Scientist: A loop tyrosine, with a lysine and an arginine nearby, marks this site on the DUF433 domain-containing protein.

The target sequence is: MSQAVVNIGSLITTSPDLQSGRPIIAGTGTSVRRIVTLYKQGDSADKIVADKPYLTLAQVHAALAYYYANQQIIDQDLEAEATEYERLASQLS

The starting minibinder is: MNKEEYTKLAKEIFEKREAELKAEGVSEVKLKLIRVDFNRGLEDFLDEVSGVLAGKPTYSSEEEREARELFDGFLRRLERKIEKVLQ

Structure prediction before any mutation:
Amino acid sequence: MSQAVVNIGSLITTSPDLQSGRPIIAGTGTSVRRIVTLYKQGDSADKIVADKPYLTLAQVHAALAYYYANQQIIDQDLEAEATEYERLASQLS
Amino acid sequence: MNKEEYTKLAKEIFEKREAELKAEGVSEVKLKLIRVDFNRGLEDFLDEVSGVLAGKPTYSSEEEREARELFDGFLRRLERKIEKVLQ
């Protein structure tokens, strides 16, 4: 049997039926922005895999690489959600 | 059930709950907060369930039960968050 070389780009995908079409790690429901959030909170790729053993280091690093290639879009998504939540919550007081 | 089917089910359940809250006169500000809580909870569930539903064509009855327990846990946490917003 031949061994296939992994196409790193195939490790990240989108689906309209999962995570509202946000980038996910292929074969999972784990979003790139979830990985980015954990990484920005100080979790290493090794810690992320330890906490999510269905993931590989290759998958986690692919998510981080995808993020750095698409930083503006993903950061805007994260900021928009946080900003909207804070705006709405402030209106309840 | 797979992750896509759980997503569809979650959205159907939430849309029904949202309509009930609207009919009860819950303000638009509160409804929007509840939707943010729903979206966050669904994202967390899809992440959590990926350890159980590993993209296989079929799942054992134990895997199905574990996934449903995670799903039910998500729905219970969502309802608690709704209650807090409504206070």

Colleague: Every structure here, and every gain, loss or tie, is estimated by computation rather than measured. Mutations are always in the binder, and the partners they contact are the target's.

Scientist: The first trial is K3E/S61E. K3, in helix 1, rests on target T28, while S61 has no steady partner. What happens?

Colleague: It ranks better and becomes the incumbent, the design to beat. E3 only grazes the target and E61 has no lasting contact. Binder A54 gains T28 and Y54, which may help.

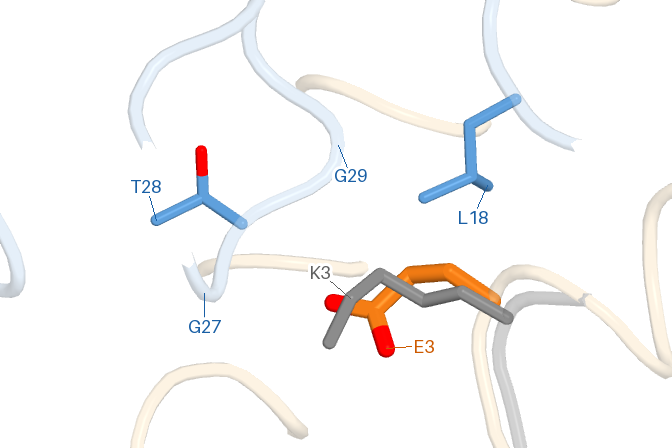
K3E beside target L18, G27, T28 and G29, with the old side chain gray, the new orange and target residues blue. Throughout, dashed lines are the polar contacts of just the one model drawn; the discussion ignores those that don't recur across predictions.

Scientist: What about E3N/L33I/S50V? E3 grazes the target, L33 nestles among Y85, L88, A89 and L92, and S50 hydrogen-bonds to the G29 backbone.

Colleague: The modelled interaction gets much weaker. I33 loses A89 and valine cannot make serine's hydrogen bond; either could contribute.

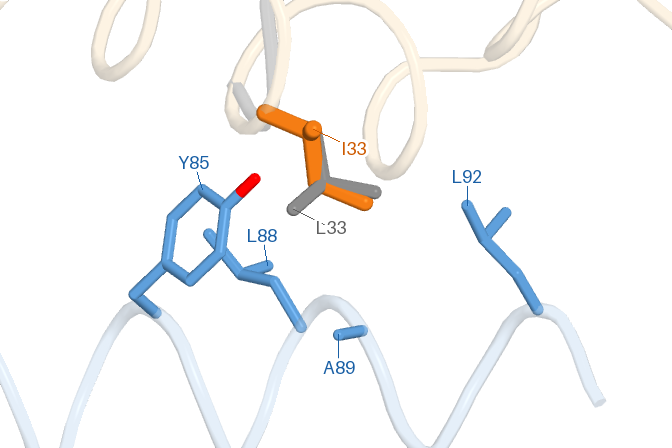
L33I with target Y85, L88, A89 and L92.

Scientist: And D47P/G51L? D47 forms salt bridges with R34 and K52 and hydrogen bonds with T30 and Y54, which G51 brushes.

Colleague: That ranks far worse, with no reliable placement on the target. Proline probably disrupts helix 2 besides removing the charge.

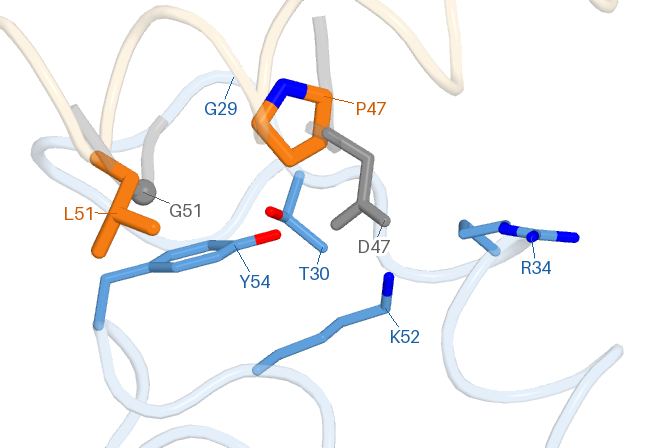
D47P/G51L with target T30, R34, K52 and Y54.

Scientist: E3V/L33F/E43G changes the lightly touching E3, the nestled L33, and E43, which bonds to Q19, S31 and R33. How does it fare?

Colleague: It ranks worse. V3 reaches L18 and F33 keeps leucine's partners, but G43 retains only the backbone bond to Q19, a plausible cost.

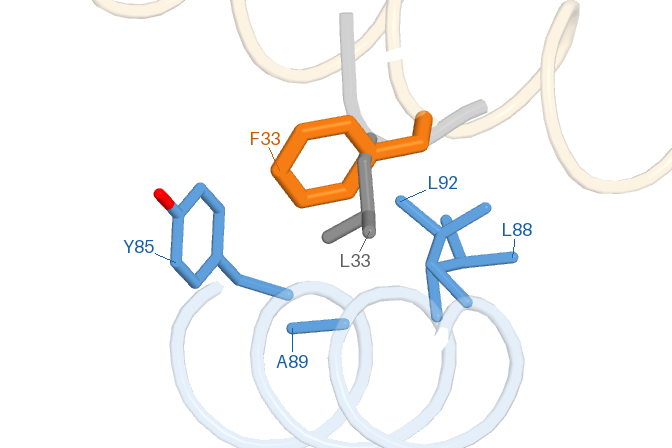
L33F among target Y85, L88, A89 and L92.

Scientist: E43R/L46F replaces that same glutamate and a leucine lying against L18, Q19 and G29. The result?

Colleague: It ranks far worse, and the complex is too uncertain to read. Arginine may be repelled by target R33, though phenylalanine's bulk could also matter.

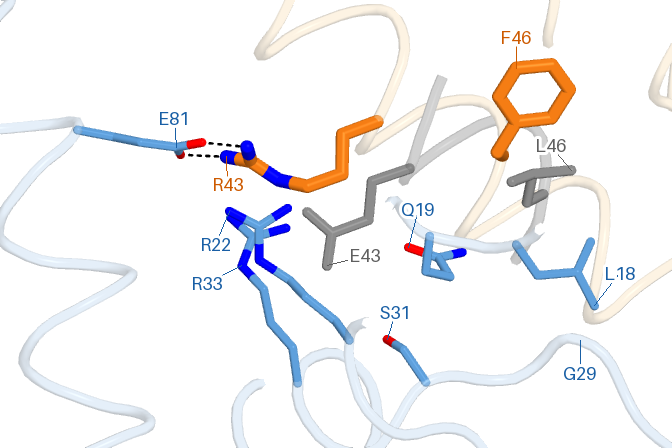
E43R/L46F near target L18, Q19, S31 and R33.

Scientist: What of L33T/D47L, at the leucine beside target Y85 and the aspartate bridging R34 and K52?

Colleague: A much weaker modelled interaction results. T33 keeps only L92, and L47 makes no salt bridges, so both nonpolar packing and charge pairing likely suffer.

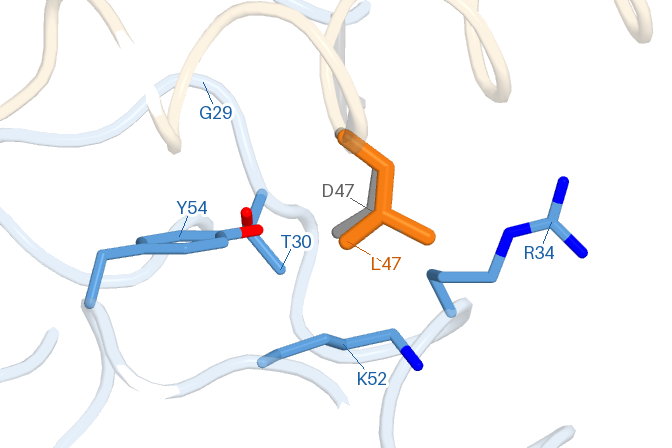
D47L with target T30, R34, K52 and Y54.

Scientist: Next is S50V/A54I. S50 bonds to G29, and A54, in a binder loop, touches target T28 and Y54.

Colleague: This ranks far worse. Both new side chains contact target T28 and Y54, but the G29 bond goes, as does binder D47's bridge to R34. Branched residues may crowd this corner.

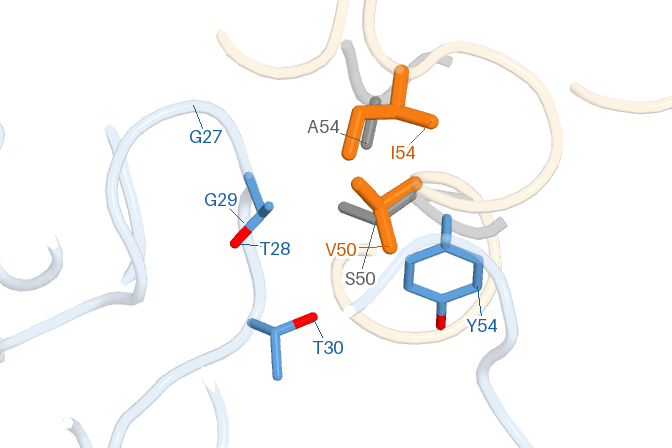
S50V/A54I near target T28, G29 and Y54.

Scientist: How about L46I/G73A? L46 touches L18, Q19 and G29, while G73, in helix 3, has no steady partner.

Colleague: The ranking is about level, so the incumbent stays. I46 keeps only G29, suggesting some latitude in the packing there.

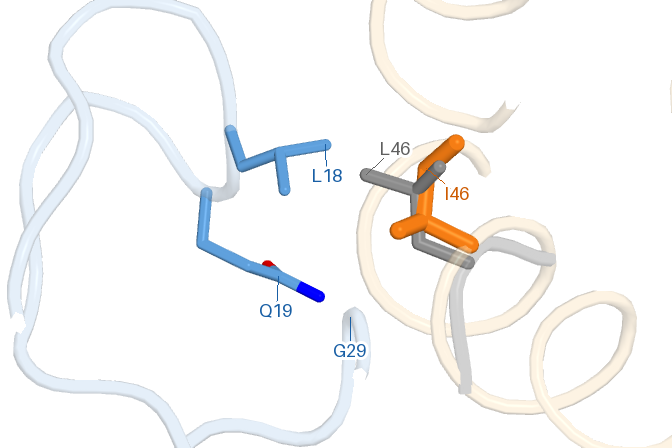
L46I with target L18, Q19 and G29.

Scientist: And T7K/A54I? T7 skims D17 and L18, and A54 sits against target T28 and Y54.

Colleague: The modelled interaction weakens sharply. Both positions keep their partners, but binder E4 loses its packing on D17 and L18. A54I is again a suspect, though it is never isolated.

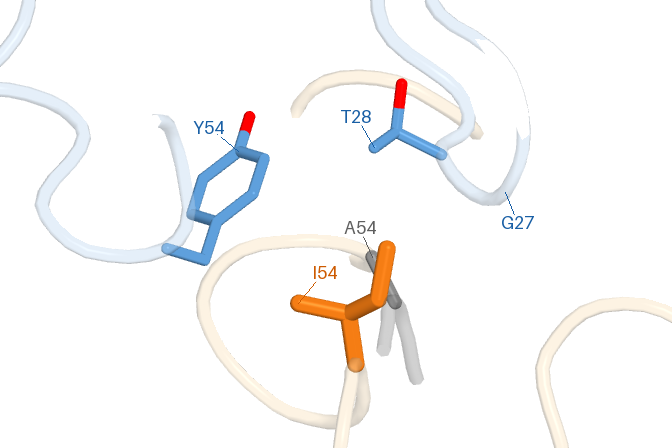
A54I beside target G27, T28 and Y54.

Scientist: E3V/T7H/D44Y alters glancing contacts near target L18 and D44's salt bridge to R34. What follows?

Colleague: It ranks far worse, although H7 bonds to the D17 backbone. Y44 hardly reaches R34, and binder E43 and L46 lose contacts, which may outweigh that gain.

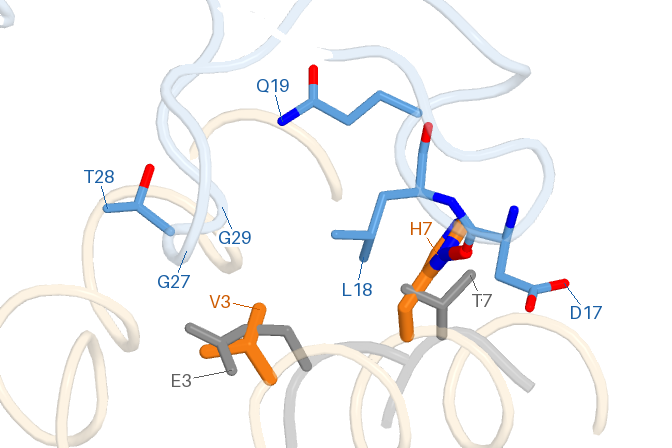
T7H and E3V near target D17, L18 and G29.

Scientist: What about G51V/A54Y? G51 brushes target Y54, and A54 rests on that tyrosine and T28.

Colleague: The design ranks far worse. V51 now presses against the target's tyrosine, and the binder's new tyrosine keeps alanine's partners. The contacts don't explain the drop.

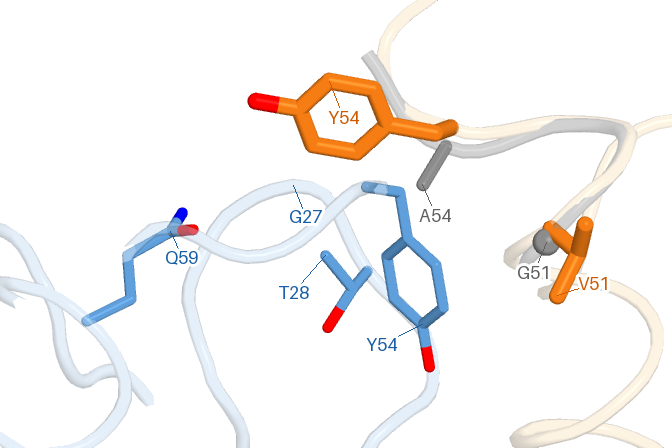
G51V/A54Y with target G27, T28, Y54 and Q59.

Scientist: And D37S/S50N, where D37 grazes Y85 and S50 bonds to G29?

Colleague: It ranks far worse, with no trustworthy bound arrangement. Asparagine may fit serine's space poorly, but D37S could share the blame.

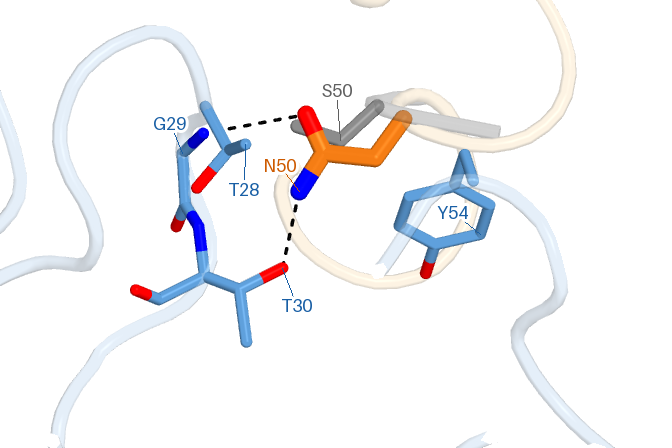
S50N near target T28, G29, T30 and Y54.

Scientist: Then comes V36M/E43N. V36 touches Y85, and E43 bonds to Q19, S31 and R33 but lies near negative E81.

Colleague: The modelled interaction gets stronger, making this the incumbent. M36 spans E81, E84 and Y85, while N43 keeps Q19 and trades S31 and R33 for S20. Broader packing, less repulsion or both may be responsible.

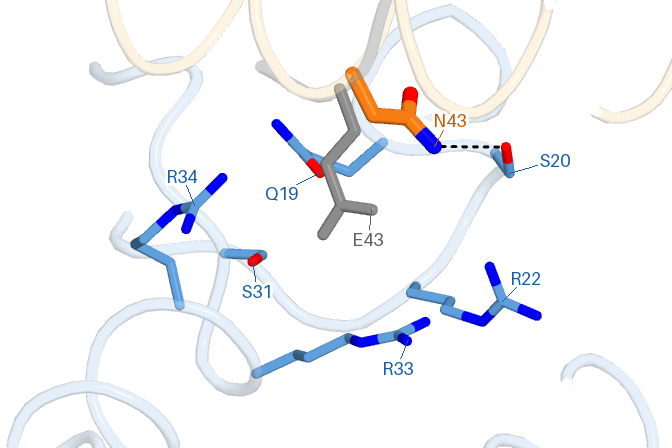
E43N with target Q19, S20, S31 and R33.

Scientist: How does R40V/L46K do? R40 pairs with E81 and leans on Y85, and L46 touches L18.

Colleague: It ranks far worse. V40 loses steady contact, and K46 leaves L18 for S15 and D17. Those new polar bonds apparently fail to compensate.

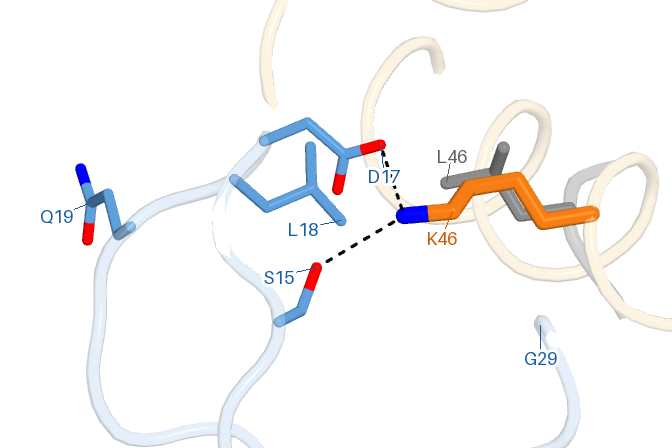
L46K near target S15, D17 and L18.

Scientist: What about E3M/N43E/D44L? E3 skims T28, N43 bonds to Q19 and S20, and D44 now lacks a steady partner.

Colleague: This ranks better and takes over as incumbent. M3 settles on T28, E43 regains S31 and R33, and L44 lies against R34, perhaps along its nonpolar stem. The credit can't be divided among them.

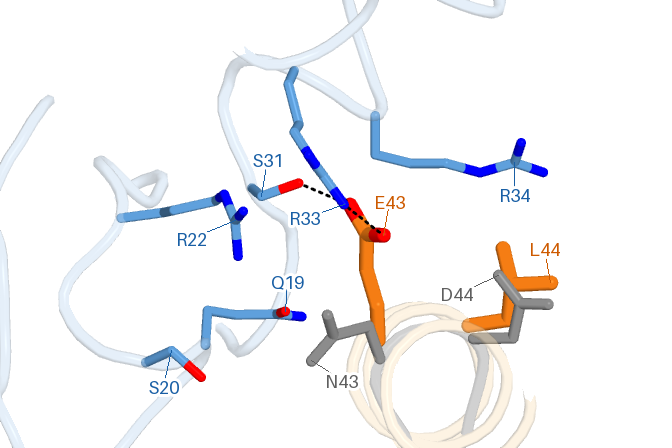
N43E/D44L with target Q19, S31, R33 and R34.

Scientist: And E43Y/S50M, replacing the partners of target R33 and G29?

Colleague: The modelled interaction becomes far weaker. Y43 merely touches Q19, and M50 rests on T28 and Y54. Packing seems a poor substitute for the lost polar bonds.

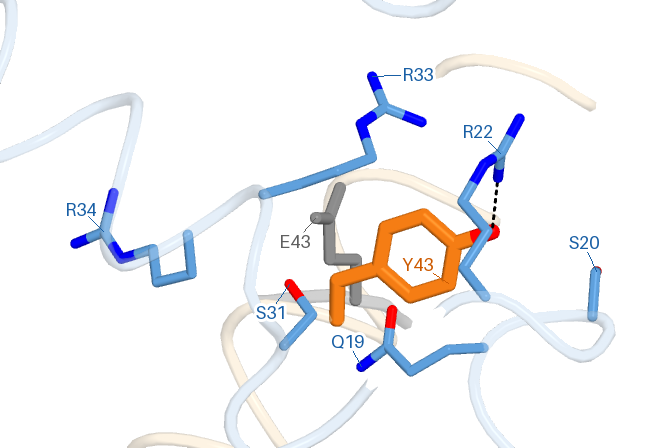
E43Y beside target Q19, S31 and R33.

Scientist: In E4Q/R40Y/S50V, E4 touches D17 and L18, R40 now has no lasting contact, and S50 bonds to G29. The outcome?

Colleague: It ranks worse. Q4 keeps its partners and Y40 brushes R34. V50 again drops the G29 bond, and binder D47 loses a hydrogen bond to Y54, both plausible causes.

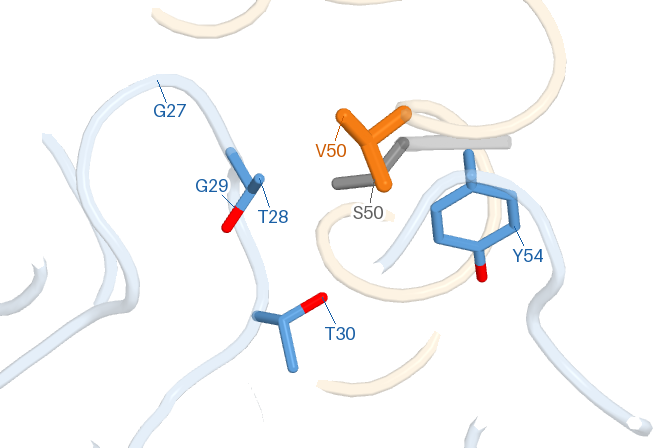
S50V with target T28, G29, T30 and Y54.

Scientist: What of L46S/S50E/G51Y? L46 covers L18, Q19 and G29, S50 bonds to G29, and G51 grazes Y54.

Colleague: It ranks far worse, even though E50 keeps the G29 bond and Y51 spreads across target D51 through Y54. S46 makes little contact and binder G55 loses its backbone bond to G27, so lost packing and a displaced loop may be the cost.

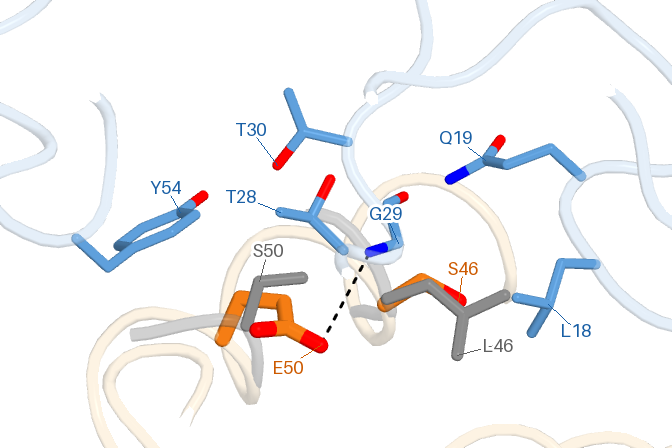
L46S/S50E near target L18, Q19, G29 and Y54.

Scientist: Which design is best overall?

Colleague: The incumbent carrying K3M/V36M/D44L/S61E relative to the start. It ranks far better than that design, and its predicted interface is confident.

Its sequence is: MNMEEYTKLAKEIFEKREAELKAEGVSEVKLKLIRMDFNRGLELFLDEVSGVLAGKPTYSEEEEREARELFDGFLRRLERKIEKVLQ

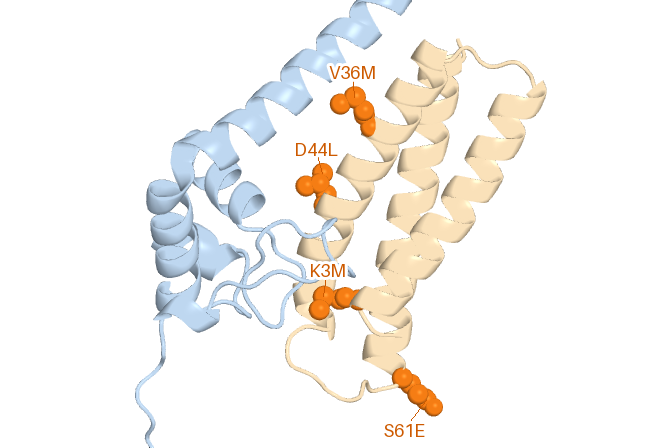
The final complex, with the target pale blue, the binder pale orange and side chains differing from the start as orange spheres.

Scientist: So what does this target want from a binder?

Colleague: The predictions favor an interface carried by helix 2, though every trial combines mutations, so individual preferences are inferences. At one end, nonpolar binder residues V29, L33 and M36 cover the target helix around Y85, L88 and L92. Further along, binder D47 supplies a negative charge for target R34 and K52, and the small S50 hydrogen-bonds to the G29 backbone.

Between them, the better-ranked binders have glutamate or asparagine at 43 for polar bonds and an aliphatic residue at 46, with leucine accepted at 44. Variants that lose D47, enlarge S50, or add bulk at binder G51 or A54 all rank worse, so the predictions argue against those changes even when they add contacts.